Minibinder variants against a DUF4019 domain-containing protein

The binder covers a surface made of the target's largely hydrophobic N-terminal helix, the loop and helix that follow it, and an exposed strand edge. The target is a DUF4019 domain-containing protein from the Erythrobacter/Porphyrobacter group, and the binder is an 86-residue miniprotein.

Target sequence: MNFRILFALAGAFALAACNPVEQFGIAEERIDTFHARYNEGDAGALYAMTGETFREVTDPEDMGSLVAMFTARLGRIESSERSGFNTSFNNGLNVTTVTMDTQFEQGAGTETYIFHGTGEDMELVGWQVNSPRLMLSPEEMRMLSENEGTASPELPERRVIPERSAD

Starting binder: SKEAIKREIRADFERYAQDIADEANEVTDAYEARLEEDEDGNLVLNLYQMPDEPSLSEEQSARMVELIQQFQIGQALSNALIAAVN

Backbone model:
Amino acid sequence: MNFRILFALAGAFALAACNPVEQFGIAEERIDTFHARYNEGDAGALYAMTGETFREVTDPEDMGSLVAMFTARLGRIESSERSGFNTSFNNGLNVTTVTMDTQFEQGAGTETYIFHGTGEDMELVGWQVNSPRLMLSPEEMRMLSENEGTASPELPERRVIPERSAD
Amino acid sequence: SKEAIKREIRADFERYAQDIADEANEVTDAYEARLEEDEDGNLVLNLYQMPDEPSLSEEQSARMVELIQQFQIGQALSNALIAAVN
């Protein structure tokens, strides 16, 4: 039995789909706004941009602590460029992932933004920041500040909450 | 057997979906289309934007939308056919 003919016929009657170009534009605009609010130090405004999935694992106090840690270790965002973008389709769920090469005041980092949904229903469900400076202890931060003319140790990457949805 | 029919439906959808990914890669170099599996074994169509590639033309955008629609509807049909075998 050959079901490929059934799939081809069904595909011909498709009524709606997301436009990947539109997804890129919406995601980029959301990230630009997110960066501006980050630089203002407004954790409440950042939290207001998050979706329900994000909020299930991160409350406003957690967000405030996260933003304070990022600001203390990395500083403000000076510039950012998109380094990657993918959108995926699985069982009616659209997941859009944007990777950014971001220059912070204290050093470079990589950001990953994860969105669910399409169009105006897109919601931010994940934000990850990876940088050697996030792996430093408070004592290592003080040592780094005192010895900036010396090469810093490279530390393992650290992922921040929430990560990509698990099972 | 019922299990043999389900395997055939899944195999046919996978071939259909791979043809969609292959055709998406012919539409443009701005995206790389990959047919991948999630941790539950469900097929996922991933579109990765290539850095520094120009925007899609109106024709390319319309074609990509059609291919995404074909994948989404085909997957829904595959799931419905598998459920009906039970």

All structures here are models, and every effect on binding is a computed estimate that no experiment has checked. Each variant is made from, and compared with, the baseline, meaning the best design so far. Mutations are always in the binder.

1. What does L56A do to a loop position where leucine rests against target V21? Result: It is expected to hurt. The variant has no reliable bound model, but alanine is probably too short to maintain the hydrophobic contact.

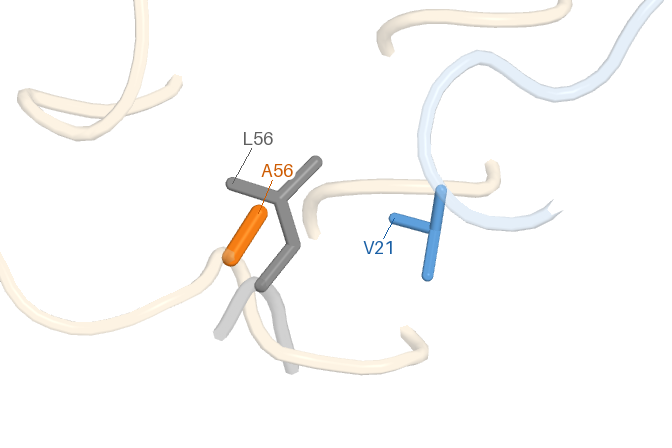
L56A beside target V21, overlaid on the baseline pose, with the old side chain gray, the new one orange and the target blue. Only one of the repeated predictions is pictured each time, with dashes for its possible hydrogen bonds; some don't hold up in repeat predictions, and the text doesn't count them.

2. How does Y31H fare in the first strand, where tyrosine lies against target F24? Result: This mutation is expected to hurt. Its contacts are uncertain, though a smaller, more polar ring may suit this nonpolar patch poorly.

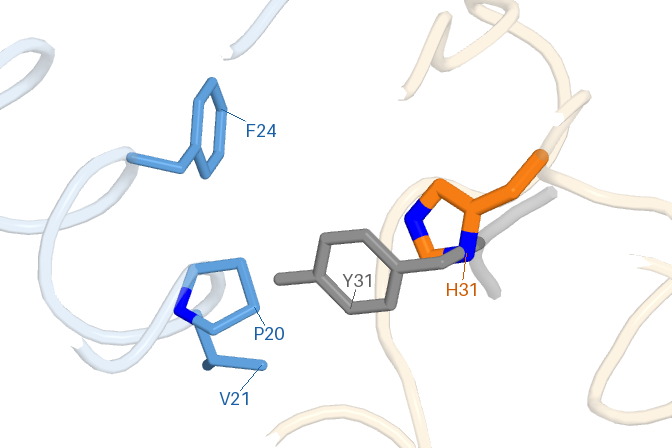
Y31H with target P20, V21 and F24.

3. What happens when V44L lengthens a second-strand side chain that touches target N90? Result: Binding is predicted to suffer. No dependable pose emerges, but valine's branching near the backbone favors strands, and leucine may support this one less well.

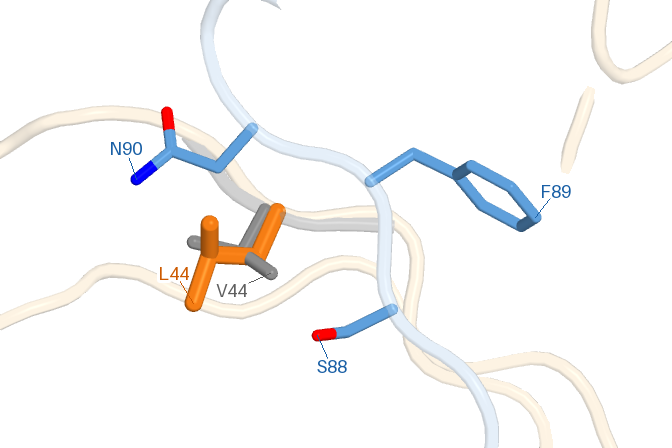
V44L overlaid on the baseline pose, with target S88, F89 and N90.

4. What about F71L/L81R in the second helix, where F71 meets target F89 and L81 meets target F3 and F7? Result: The pair is expected to hurt badly, and the binder cannot be placed with confidence. Losing an aromatic contact and putting a charge among phenylalanines could both be costly, but their effects are not separated.

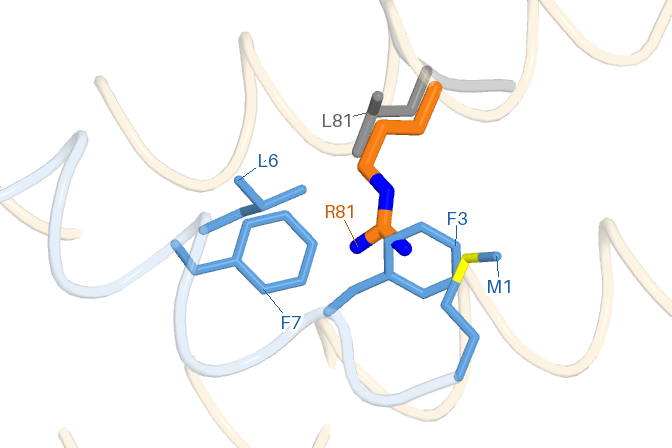
L81R overlaid on the baseline pose, with target M1, F3, L6 and F7.

5. What comes of R15A/Y31F, given that R15 in the first helix sits near the like charge of target R4, and Y31 touches target F24? Result: Together they are expected to help greatly, and both enter the baseline. A15 now contacts target R4, while F31 settles against target P20. Alanine plausibly relieves charge repulsion, and phenylalanine, unlike the earlier histidine, offers a fully nonpolar ring. Neither mutation is tested alone, so the credit belongs to the pair.

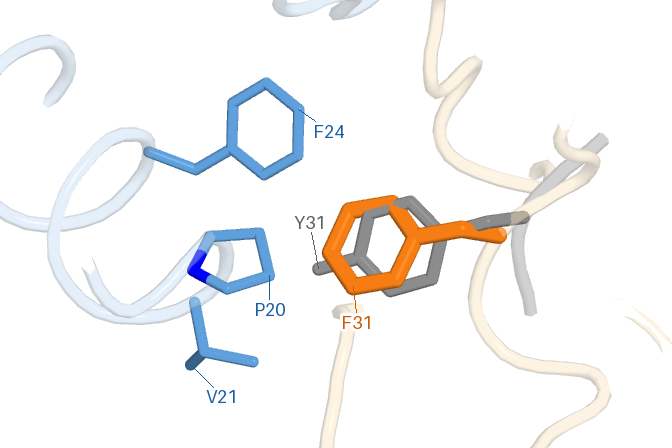
Y31F with target P20, V21 and F24.

6. How does the binder respond to Y16M/F71L, when Y16 lies against target F7 and A8 and hydrogen-bonds to the F7 backbone, and binder F71 touches target F89? Result: A large loss in binding is predicted, with no trustworthy pose. Methionine cannot replace the tyrosine hydroxyl, which may matter. However, F71L also appears in variant 4, so it could account for some or much of the damage.

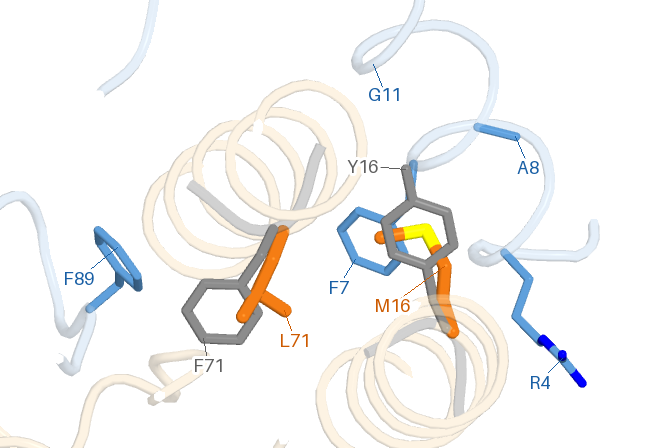
Y16M/F71L overlaid on the baseline pose, with target R4, F7, A8, G11 and F89.

7. What is the effect of L81S, which replaces the leucine lying against target F3 and F7? Result: It is expected to hurt. Serine makes no lasting contact with the target. In the binder's first helix, E8 also loses target F3, while D12 loses its contact with target R4 and its hydrogen bond to the F3 backbone. The leucine therefore seems to help seat the target's N-terminus against both binder helices.

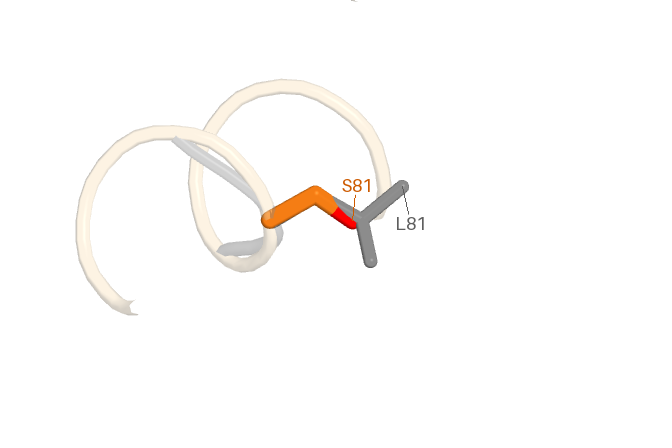
L81S with the baseline binder overlaid on the new pose and no target residue near enough to draw.

8. What does N46S/L47S do in the second strand? N46 only grazes target N86, T87 and S88, while L47 sits against target P20, T87 and F89 and shares a backbone hydrogen bond with T87. Result: The pair is expected to hurt severely, leaving the bound arrangement uncertain. Loss of leucine's hydrophobic bridge between the target's helix and strand is a plausible cause, though N46S may contribute.

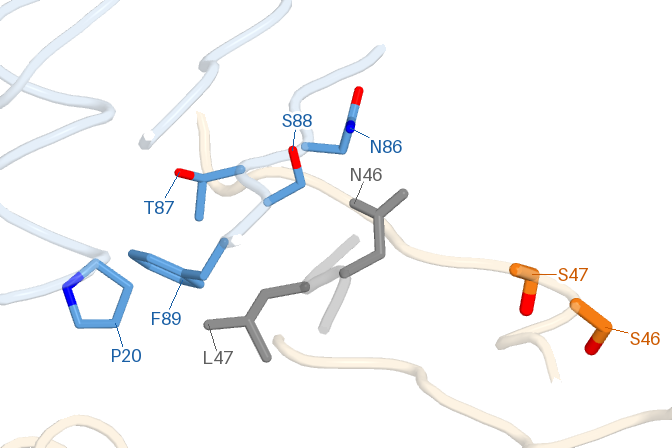
N46S/L47S overlaid on the baseline pose, with target P20, N86, T87, S88 and F89.

9. How does Q49L fare, where glutamine hydrogen-bonds to target R82 and meets target F85 through both packing and backbone pairing? Result: It is expected to help and is carried forward. Leucine keeps both interactions with target F85 and reaches target F24, although the R82 bond goes and binder P54 loses touch with F24 in this model. A nonpolar side chain between these aromatic rings is apparently worth more than the polar bond.

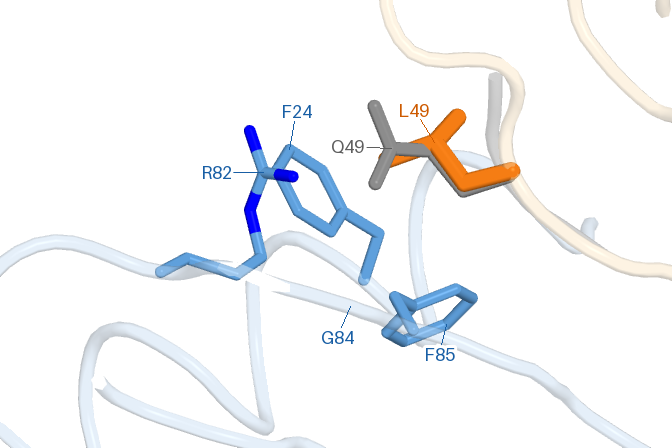
Q49L with target F24, R82, G84 and F85.

10. What follows from F71Y/I73L, with F71 touching target F89 and I73 touching target A10 and A14? Result: Little change is expected, and the baseline stands. Y71 still meets target F89, while L73 keeps only target A14. Retaining a ring at position 71 may be why the added hydroxyl is tolerated.

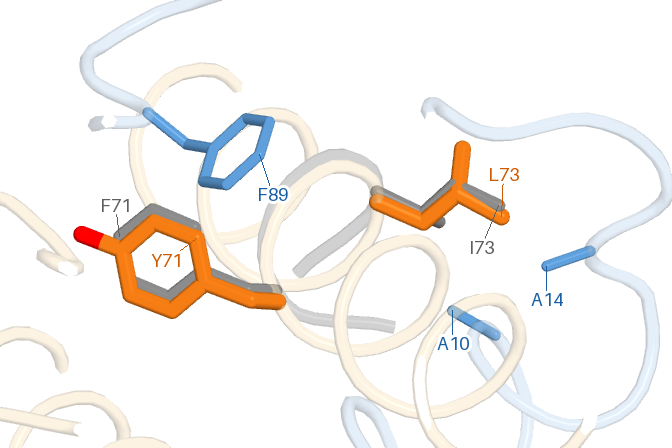
F71Y/I73L with target A10, A14 and F89.

11. What if I73A trims that same isoleucine beside target A10 and A14? Result: Predicted binding stays about level, so the baseline is unchanged. A73 touches target A10, and binder L77 now reaches that residue too. Bulk at position 73 seems dispensable, perhaps because its neighbor partly fills in.

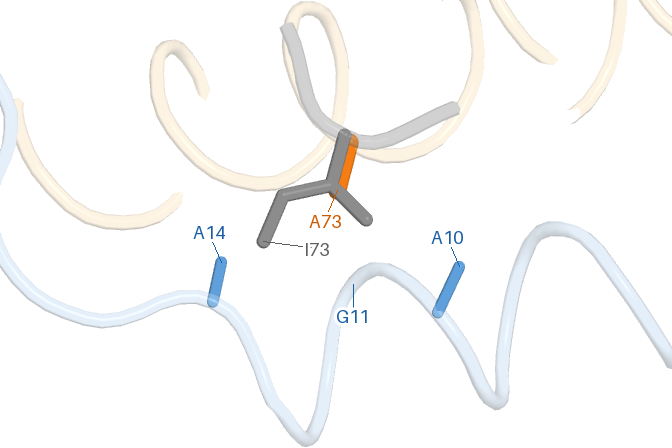
I73A with target A10, G11 and A14.

12. How does P51V/I73A perform, changing both a loop proline with no stable target contact and the isoleucine beside target A10 and A14? Result: The combination is expected to help and becomes the baseline. V51 only brushes target R82, and A73 contacts target A10. Binder F31 gains target V21, and the backbone of binder D52 hydrogen-bonds to target R82. Against that, binder E53 loses its salt bridge to target R82 and approaches the like charge of target E28, while binder D12 and A15 lose contact with target R4. Since I73A alone is neutral, P51V probably matters, by itself or with I73A. Removing proline may let the loop resettle, but these mixed contacts do not clearly explain the gain.

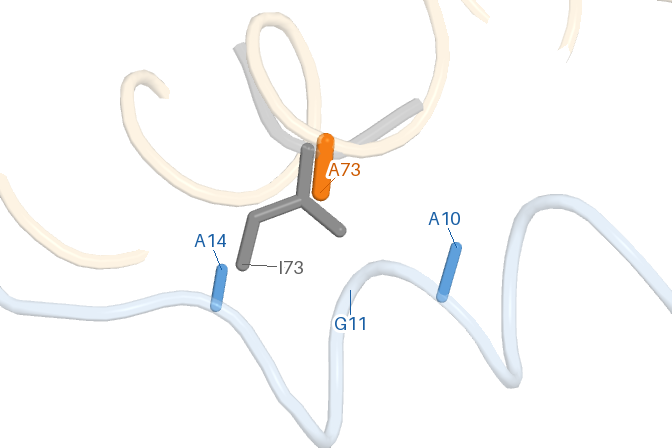
The I73A mutation of P51V/I73A, with target A10, G11 and A14.

13. What does added bulk do in L45W/G74S, where L45 packs and pairs backbones with target F89, and G74 lightly touches target F7? Result: It is expected neither to help nor to hurt, and is not kept. W45 preserves both interactions, and S74 rests on target F7. Binder Q75 replaces D38 as a hydrogen-bond partner of target N90, while binder N46 and L47 lose target S88 and F89, respectively. The gains and losses may cancel.

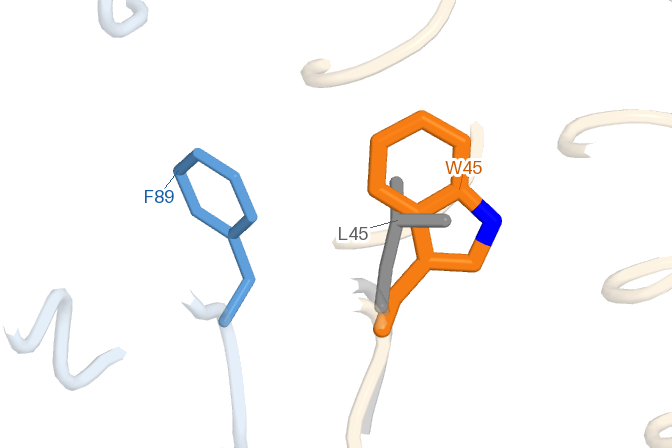
L45W beside target F89.

14. What happens with I9D/Q69V, given that I9 contacts target F3, and Q69 lies against target A14 and L15 and hydrogen-bonds to the L15 backbone? Result: No clear shift in binding is predicted, and the baseline remains. D9 has no persistent target contact, V69 moves to target F13 and A17, and binder Q75 gains a hydrogen bond to target N90. Either the old contacts contribute little or the new ones may offset their loss.

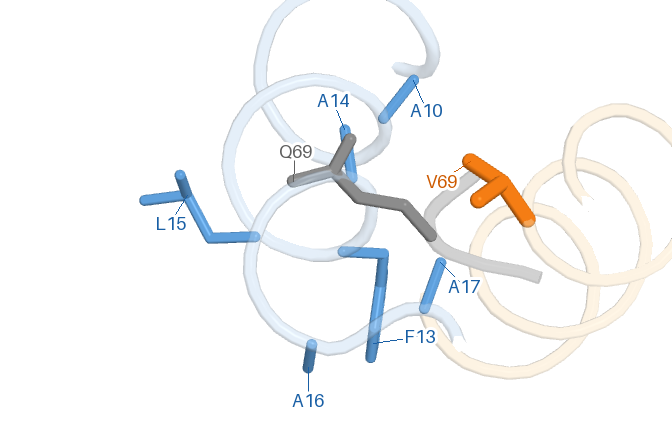
Q69V with target A10, F13, A14, L15, A16 and A17.

15. How does Q72V affect a second-helix position that only skims target A17 and F89? Result: The expected effect is neutral, so it is not carried forward. Valine lies against target F89, and binder Q69 picks up target A16. That ring already has several binder partners, so another may add little.

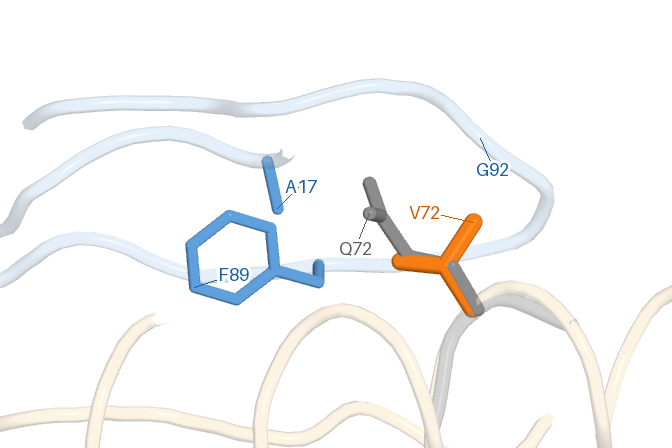
Q72V with target A17, F89 and G92.

The best design overall is variant 12, which carries R15A/Y31F/Q49L/P51V/I73A. It is predicted to bind far better than the starting binder, and its interface is modeled with confidence.

Final binder: SKEAIKREIRADFEAYAQDIADEANEVTDAFEARLEEDEDGNLVLNLYLMVDEPSLSEEQSARMVELIQQFQAGQALSNALIAAVN

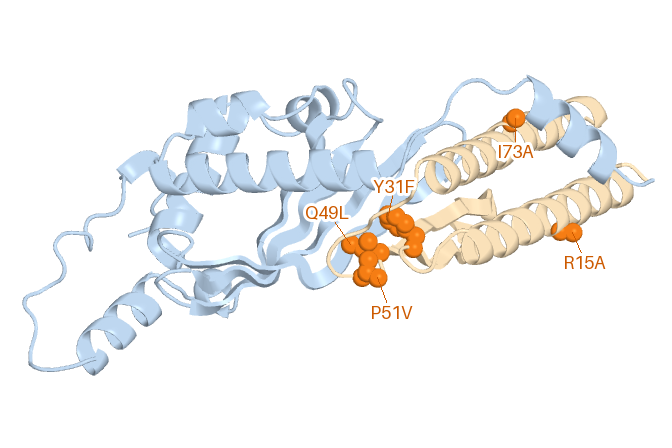
The final complex, with the target pale blue, the binder pale orange and side chains that differ from the start as orange spheres.

What does this target want from a binder? The predictions favor a strand whose backbone pairs with target F85, T87 and F89, with nonpolar side chains covering the adjoining surface. Binder F31, L47, L49 and L56 together cover target P20, V21, F24 and F85. Valine is preferred to leucine at position 44, and an aromatic residue at 71 appears to suit target F89. Along the target's N-terminal helix, the models favor leucine at binder position 81 and, less certainly, tyrosine at 16 and a small uncharged residue at 15, near target R4.

Valine at 51 is favored together with alanine at 73, while positions 9, 45, 69, 72, 73 and 74 tolerate the substitutions tried. The predictions argue against small or polar replacements at the hydrophobic positions 31, 56 and 81. Paired mutations also suggest avoiding serine at 47, the loss of the rings at 16 and 71, and a positive charge beside target R4.